# Mutating a nanobody against the clostridial protease Prp

How does a binder cover a surface that is both greasy and acidic? At this site on Prp, a ribosomal processing cysteine protease from Clostridia, helices and strands expose hydrophobic side chains beside aspartates and glutamates. A nanobody must bury the first kind without leaving the second short of polar partners.

Target sequence: MIKISIKKNANGAYRGFRVFGHAGFDDYGRDIVCASVSVLVINTINSIEHFTKDSFDLVSDEDQGLIELNFKNNLISDKTTLLLDSLVLGLQGIEENYENEYIKLILEEV

Starting nanobody: EVQLVESGGGLVQAGGSLRLSCVASGINISTAMMAWYRQPPGNERDWVATIYQRFTFRADSVKGRFTVSRDNAKNTLYLQMNSLEPEDTATYYCWDIFNGIWGQGTLVTVSS

Computed backbone of the complex, before any changes:
């Protein structure tokens, strides 16, 4: 089970995200799901770095399959918001195809 | 054409170390999602570790002992294996996840 928490404040502005449980590459259908989630998440991180000046902390743990991004500033750019909207759209599509057996997307208020 | 060639396998005593190499051709390893799998004798292939860009993922069974890495200039994937145990005896394969291509494998035998 890959758990993805999308963090928003009370106004609906993104604060970050956490991906946990990538270590499921060896299950029969999970290799494809893990690869798909990894591409979407990592491309989003790279895109925020390449196309915006928004500051964030990035934490990863290869044994837990953890990737966590937290924005440092309260205000994030419109570009970053679009990139995170795009990430959520892609993750929702994966979740729909696997009926929450391999991936669970959680909206978290912070 | 995509080819993956593993090397570095052999016989090693328990507690020892080995470094496996997988030389890739026909792909750019810097943008590929590459993995190591292993097949113990008489068993199915098990996932060991995956590397994609700056991130790596590792199976619980090799936690703290194995490290996946790559050298983009040499187009080569590595698996550093430390503190080897007899249970690590297997044929080790590199795997290109995006293209669905396996190498031919390299045998690692860990004696007790």
């Amino acid at each position: 089970m890959i758990k993805i928490s999308i963090k928003k404040n009370a106004n609906g502005a993104y604060r970050g995200f956490r991906v946990f449980g990538h270590a499921g590459f060896d299950d029969y259908g999970r290799d494809i799901v893990c690869a798909s989630v990894s591409v979407l998440v990592i491309n989003t991180i790279n895109s925020i770095e390449h196309f915006t000046k928004d500051s964030f902390d990035l934490v990863s743990d290869e044994d837990q399959g953890l990737i966590e991004l937290n924005f440092k500033n309260n205000l994030i750019s419109d570009k970053t918001t679009l990139l995170l909207d795009s990430l959520v759209l892609g993750l929702q599509g994966i979740e729909e195809n696997y009926e929450n057996e391999y991936i669970k997307l959680i909206l978290e208020e912070v | 054409e995509v080819q993956l060639v593993e090397s570095g396998g052999g016989l090693v005593q328990a507690g020892g170390s080995l470094r496996l190499s997988c030389v890739a051709s026909g792909i750019n390893i810097s943008t590929a999602m590459m993995a190591w799998y292993r097949q113990p004798p008489g068993n199915e292939r098990d996932w060991v570790a995956t590397i994609y860009q700056r991130f790596t993922f590792r199976a619980d069974s090799v936690k703290g002992r194995f490290t996946v890495s790559r050298d983009n200039a040499k187009n080569t994937l590595y698996l550093q294996m430390n503190s080897l145990e007899p249970e690590d005896t297997a044929t080790y394969y590199c795997w290109d996840i995006f293209n669905g291509i396996w190498g031919q494998g390299t045998l690692v035998t860990v004696s007790s």

All structures and outcomes here come from computation, and no affinity has been measured. Numbering runs sequentially along each chain, without an antibody scheme. Each variant is built on the working design, the best so far, and replaces it only if predicted to be better. Mutated residues belong to the nanobody, and the partners they touch belong to Prp.

## T56S

Thr56 in CDR2 hydrogen-bonds to Prp's Glu62. If we introduce T56S, we can expect steady binding, so the working design keeps threonine. Serine retains the bond and rests against Glu62, while the binder's Phe55 picks up the target's Ile45. The hydroxyl appears to suffice without the methyl group.

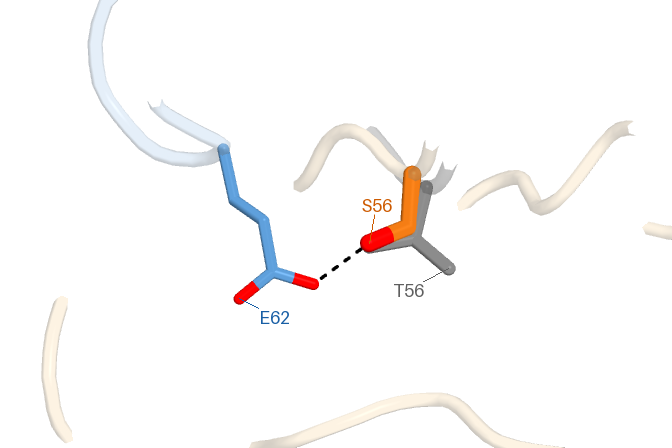
T56S beside Glu62, with the old side chain gray, the new one orange and target residues blue. These views use one predicted model apiece and draw its polar contacts as dashes; only those that persist from model to model count as bonds in the text.

## Q53D

Gln53 in CDR2 hydrogen-bonds to Asn46 on a target helix. The Q53D variant should bind more tightly, and it becomes the working design. Aspartate keeps the bond and adds packing against Ile42. A shorter polar side chain may fit this spot more snugly.

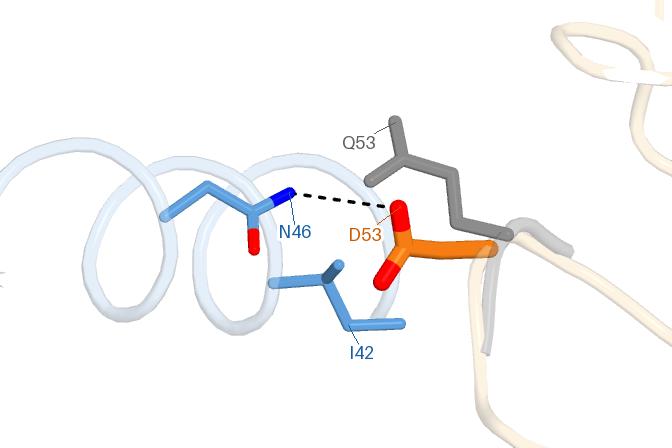
Q53D with the target's Ile42 and Asn46.

## R54L

Arg54 in CDR2 hydrogen-bonds to Prp's Asn46 and forms a salt bridge with Glu49. R54L renders the binder far less potent in the prediction. No reliable complex emerges, plausibly because leucine can supply neither polar interaction.

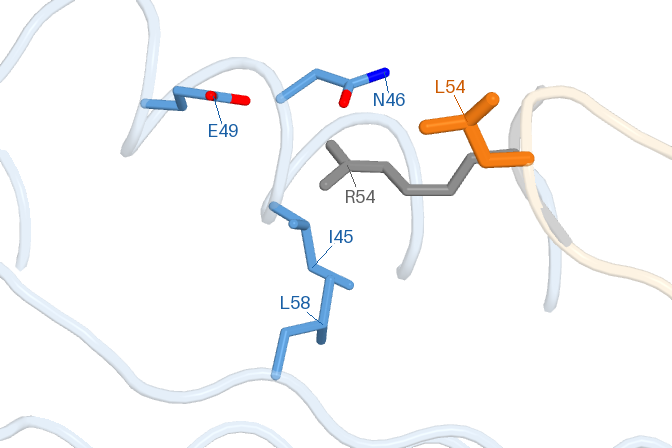
R54L with the target's Ile45, Asn46, Glu49 and Leu58.

## F57L and F98L

In the working design, Phe57 in CDR2 lies against the target's Gly65, and Phe98 in CDR3 against Val39. If we introduce F57L and F98L, we should see much looser binding. The nanobody's placement becomes uncertain. Leucine covers less surface than an aromatic ring, but either mutation could be responsible.

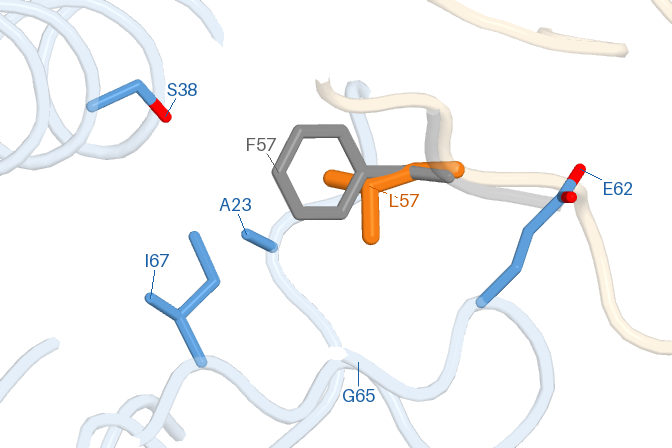
F57L with the target's Ala23, Ser38, Glu62, Gly65 and Ile67.

## Y52N

Tyr52 in CDR2 covers Val39 and Ile42 on the target's helical face. The Y52N variant should bind far less tightly than the working design. It finds no dependable binding position, probably because a small amide is a poor cover for hydrocarbon.

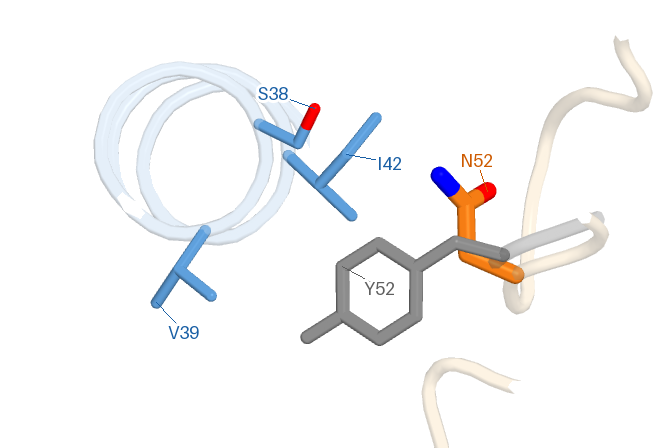
Y52N with the target's Ser38, Val39 and Ile42.

## Y52M

Y52M replaces the same ring over Val39 and Ile42 with a flexible chain. It renders the binder less potent, as modelled. Methionine touches Ser38 and Ile42 but leaves Val39, and the binder's Asp53 loses its bond to Asn46. Hydrophobicity seems to recover only part of what the ring provides.

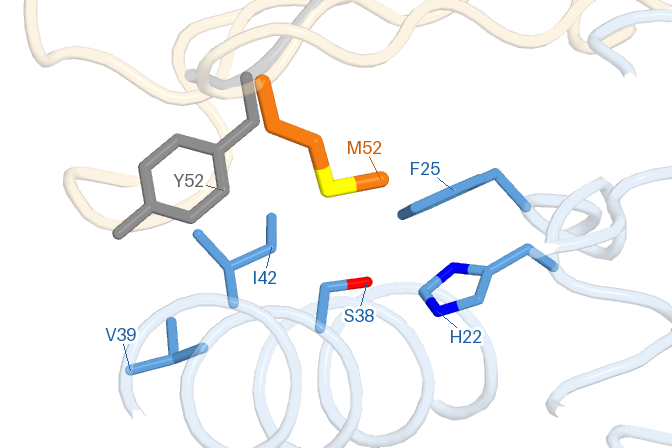
Y52M with the target's His22, Phe25, Ser38, Val39 and Ile42.

## D53E and F55S

Asp53 touches Prp's Ile42 and Asn46, while Phe55 in CDR2 sits among Ile42, Leu58, Ser60 and Ile67. If we introduce D53E and F55S, the forecast is much looser binding. The complex cannot be modelled with confidence. Serine would leave a largely hydrophobic patch uncovered, though the longer acid may also contribute.

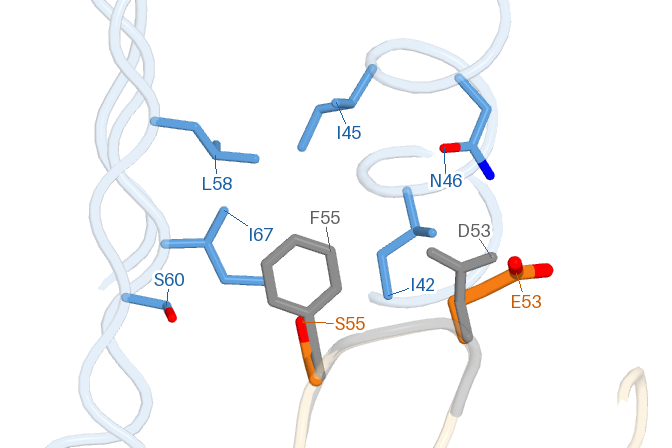
F55S and D53E laid onto the earlier design's pose, with the target's Ile42, Ile45, Asn46, Leu58, Ser60 and Ile67.

## D53I

D53I puts a branched hydrocarbon where aspartate meets the target's Ile42 and Asn46. This variant should bind far less tightly. Its docking is unresolved; isoleucine cannot hydrogen-bond to Asn46 and may also crowd the loop.

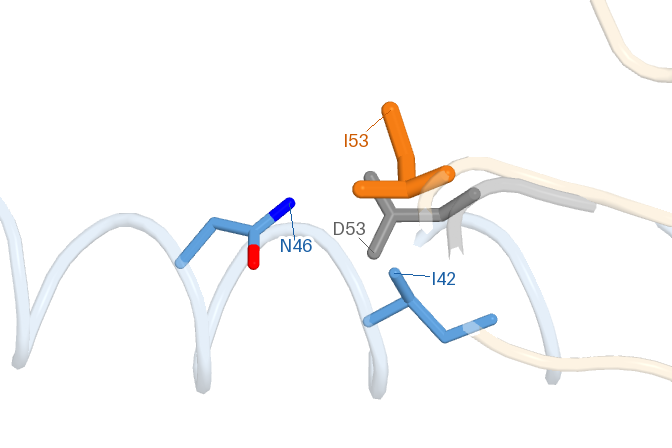
D53I with the target's Ile42 and Asn46.

## D53M

D53M places an unbranched hydrophobic chain at that same contact with Ile42 and Asn46. It renders the binder much less potent by prediction. Methionine packs against Ile42 without bonding to Asn46. The binder's Tyr37 trades its bond to Asp31 for contact with Tyr28, and Phe57 leaves Gly65, suggesting a wider shift in the interface.

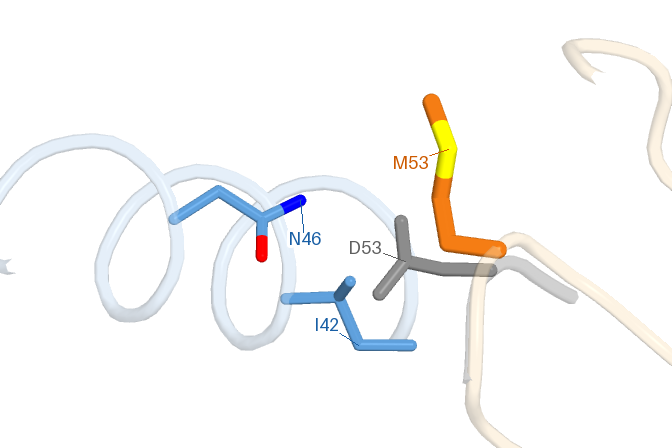
D53M with the target's Ile42 and Asn46.

## R54K

R54K keeps a positive charge where arginine engages Prp's Asn46 and Glu49. If we introduce it, we can expect looser binding. Lysine only grazes Glu49 and Leu58, and the binder's Asp53 loses its bond to Asn46. Arginine's reach and multiple hydrogen-bond donors apparently matter beyond its charge.

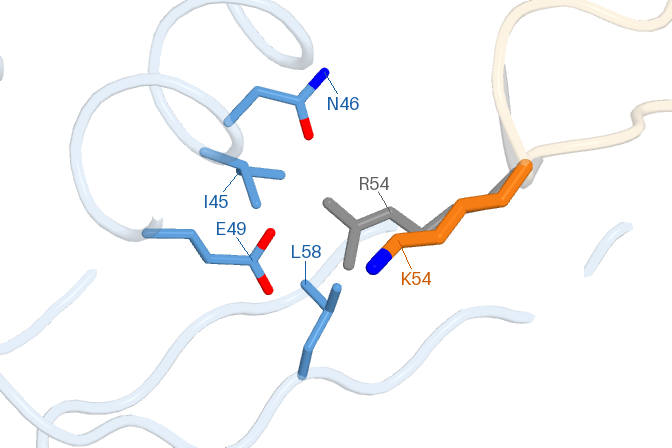
R54K with the target's Ile45, Asn46, Glu49 and Leu58.

## R54S and F55M

Arg54 engages the target's Asn46 and Glu49, and Phe55 covers the patch around Ile42 and Ile67. The R54S and F55M variant should bind much less tightly. No convincing arrangement is found. Losing arginine could explain this, so methionine's own effect remains unknown.

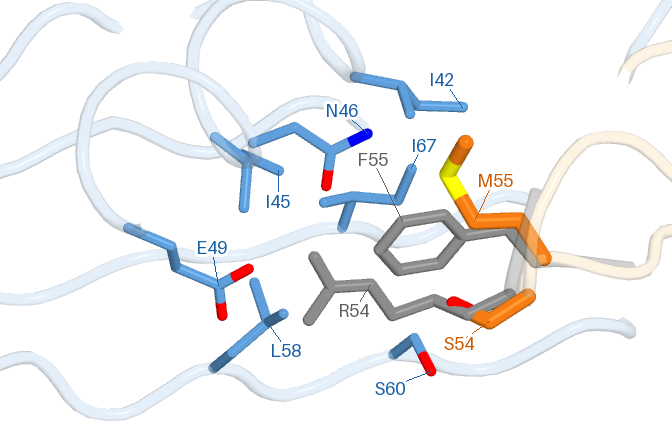
F55M and R54S laid onto the earlier design's pose, with the target's Ile42, Ile45, Asn46, Glu49, Leu58, Ser60 and Ile67.

## D53H

D53H substitutes a polar ring for the aspartate beside Prp's Ile42 and Asn46. It is predicted to render the binder less potent. Histidine keeps only the Ile42 contact, while the binder's Met33 gains Phe25 and Phe57 loses Gly65. Polarity evidently needs the appropriate size and geometry here.

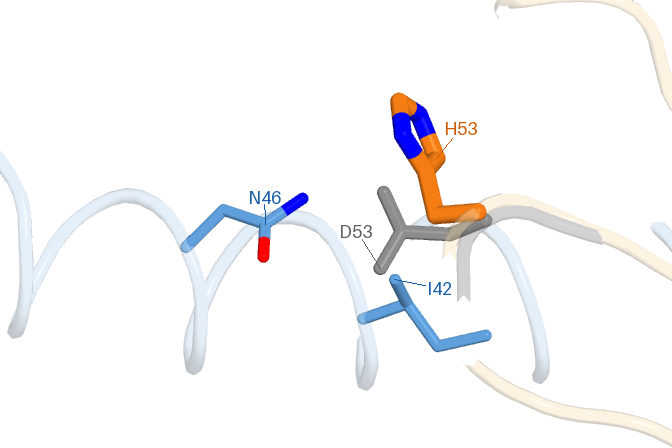
D53H with the target's Ile42 and Asn46.

## M33S and R54Y

Met33 in CDR1 rests on the target's Ala35, and Arg54 pairs with Asn46 and Glu49. If we introduce M33S and R54Y, we should see far looser binding. The model settles on no trustworthy orientation. Both hydrophobic bulk and a salt bridge are removed, and their costs cannot be separated.

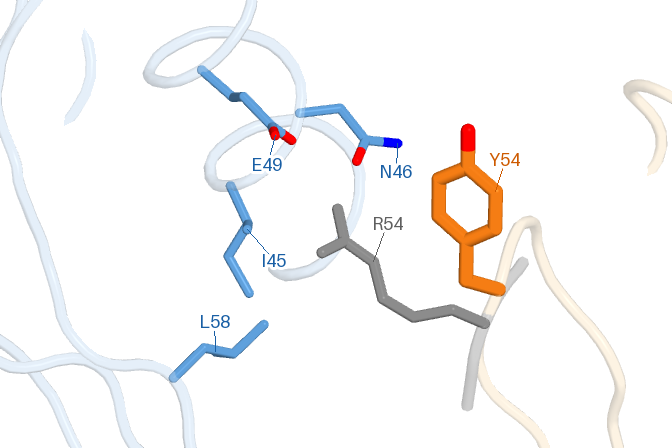
R54Y with the target's Ile45, Asn46, Glu49 and Leu58.

## M33L and F55I

Met33 touches Prp's Ala35, and Phe55 spans Ile42, Leu58, Ser60 and Ile67. The M33L and F55I variant should bind far less tightly. Its binding mode is undetermined. Both positions stay hydrophobic, so shape probably matters at one or both.

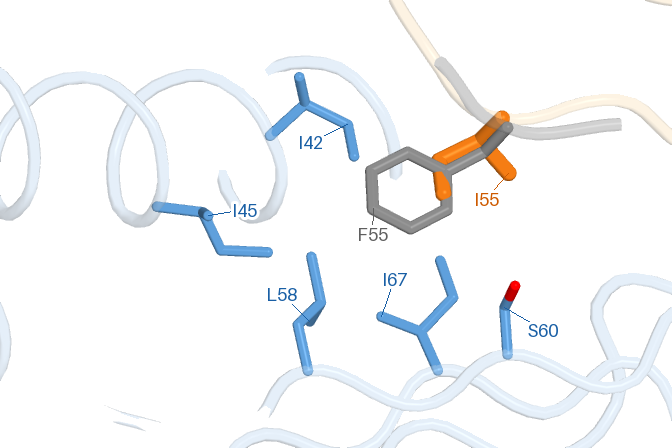
F55I with the target's Ile42, Ile45, Leu58, Ser60 and Ile67.

## F57W

Phe57 has only Gly65 as a steady target partner in the working design. F57W renders the binder more potent in the model and is carried forward alongside Q53D. Tryptophan contacts His22, Phe25, Ser38 and Ile42 instead. Its larger ring likely fills the space between the target's loop and helix.

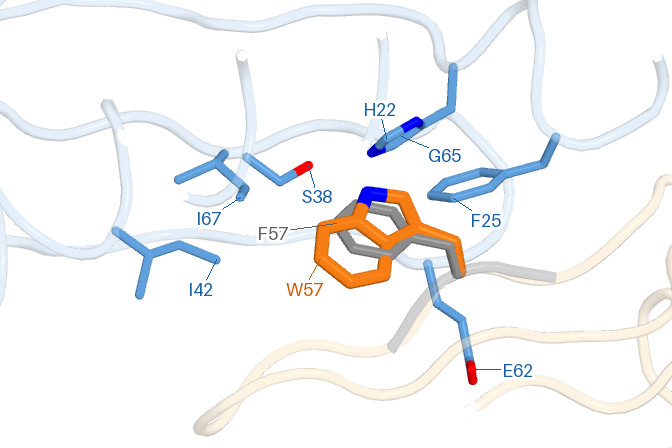
F57W with the target's His22, Phe25, Ser38, Ile42, Glu62, Gly65 and Ile67.

## R58S

Arg58 in CDR2 lies along Prp's Glu62, shares a backbone hydrogen bond with it, and forms salt bridges with both Glu62 and Asp63. If we introduce R58S, the prediction is much looser binding. Serine hardly reaches Glu62, and even the backbone bond disappears. The long cationic side chain probably holds this acidic loop in register.

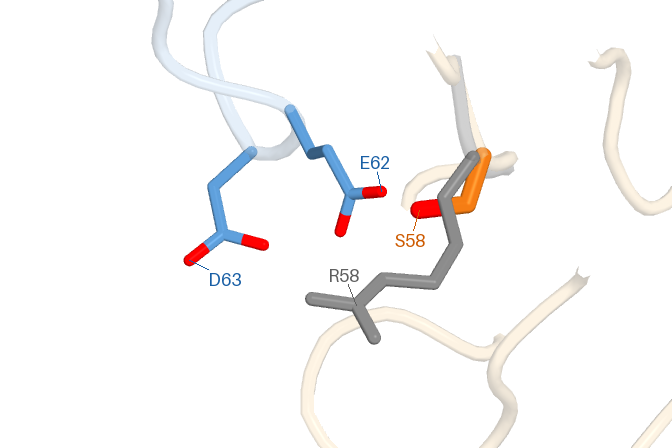
R58S with the target's Glu62 and Asp63.

## M33F and T50A

Met33 contacts the target's Ala35, and Thr50 in CDR2 contacts Phe25. The M33F and T50A variant should bind more tightly, and both mutations join the working design.

Phe33 reaches Phe25, Ala35, Ser38 and Val39, while Ala50 only brushes Phe25. The binder's Ile97 gains Asp31, Ile32 and Ala35, although Arg54 loses contact with Leu58 and Trp57 with His22. Alanine may make room for the new ring, but neither mutation is tested alone.

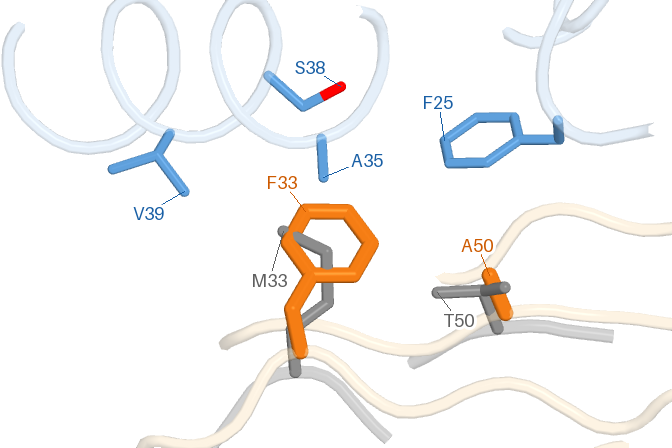
M33F and T50A with the target's Phe25, Ala35, Ser38 and Val39.

## T31S

Thr31 in CDR1 has no lasting contact with Prp. T31S is expected to render the binder neither more nor less potent, so threonine stays. Serine also makes no steady contact, which fits the neutral result.

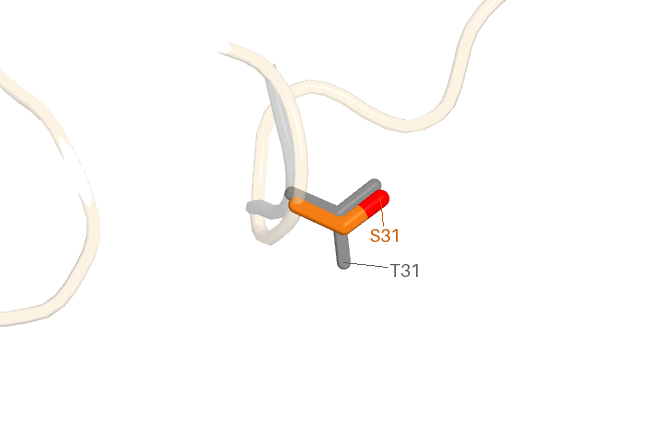
T31S, with no target residue close enough to draw.

## The resulting design

The best design carries M33F, T50A, Q53D and F57W. It is predicted to bind far better than the starting nanobody, through a confidently modelled interface.

Final sequence: EVQLVESGGGLVQAGGSLRLSCVASGINISTAFMAWYRQPPGNERDWVAAIYDRFTWRADSVKGRFTVSRDNAKNTLYLQMNSLEPEDTATYYCWDIFNGIWGQGTLVTVSS

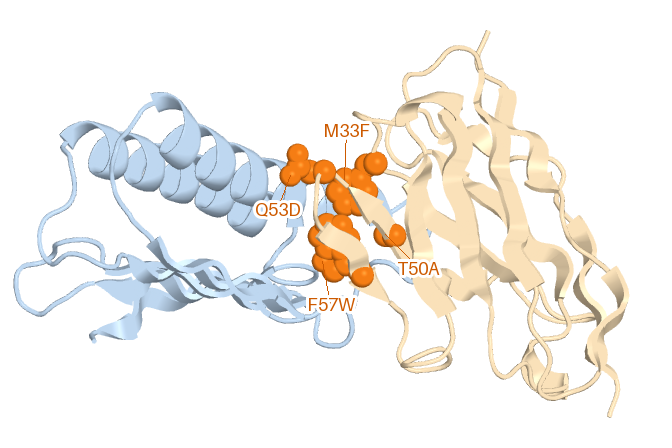
The final complex, with the target pale blue, the binder pale orange and side chains that differ from the start as orange spheres.

## What Prp wants from a binder

The predictions favor an aromatic core. The binder's Phe33, Tyr52, Trp57 and Phe98 cover the target's Phe25 and the helical face from Ile32 to Ile42, helped by Ile97, while Phe55 extends to Ser60 and Ile67. Single mutations support the rings at 52 and 57. Evidence for 33, 55 and 98, and for a small residue at 50, comes only from paired changes.

Around that core, they favor the binder's Arg54 facing Asn46 and Glu49, and Arg58 facing Glu62 and Asp63. Threonine or serine at 56 can bond to Glu62, and the binder's Tyr37 and Trp95 bond to Asp31 in the final model. Position 53 does best with aspartate. Its bond to Asn46 is absent from the final model, however, so compact size may count as much as bonding.

The predictions argue against shrinking the aromatic side chains, putting bulky or hydrophobic residues at 53, and replacing either arginine, even with lysine at 54.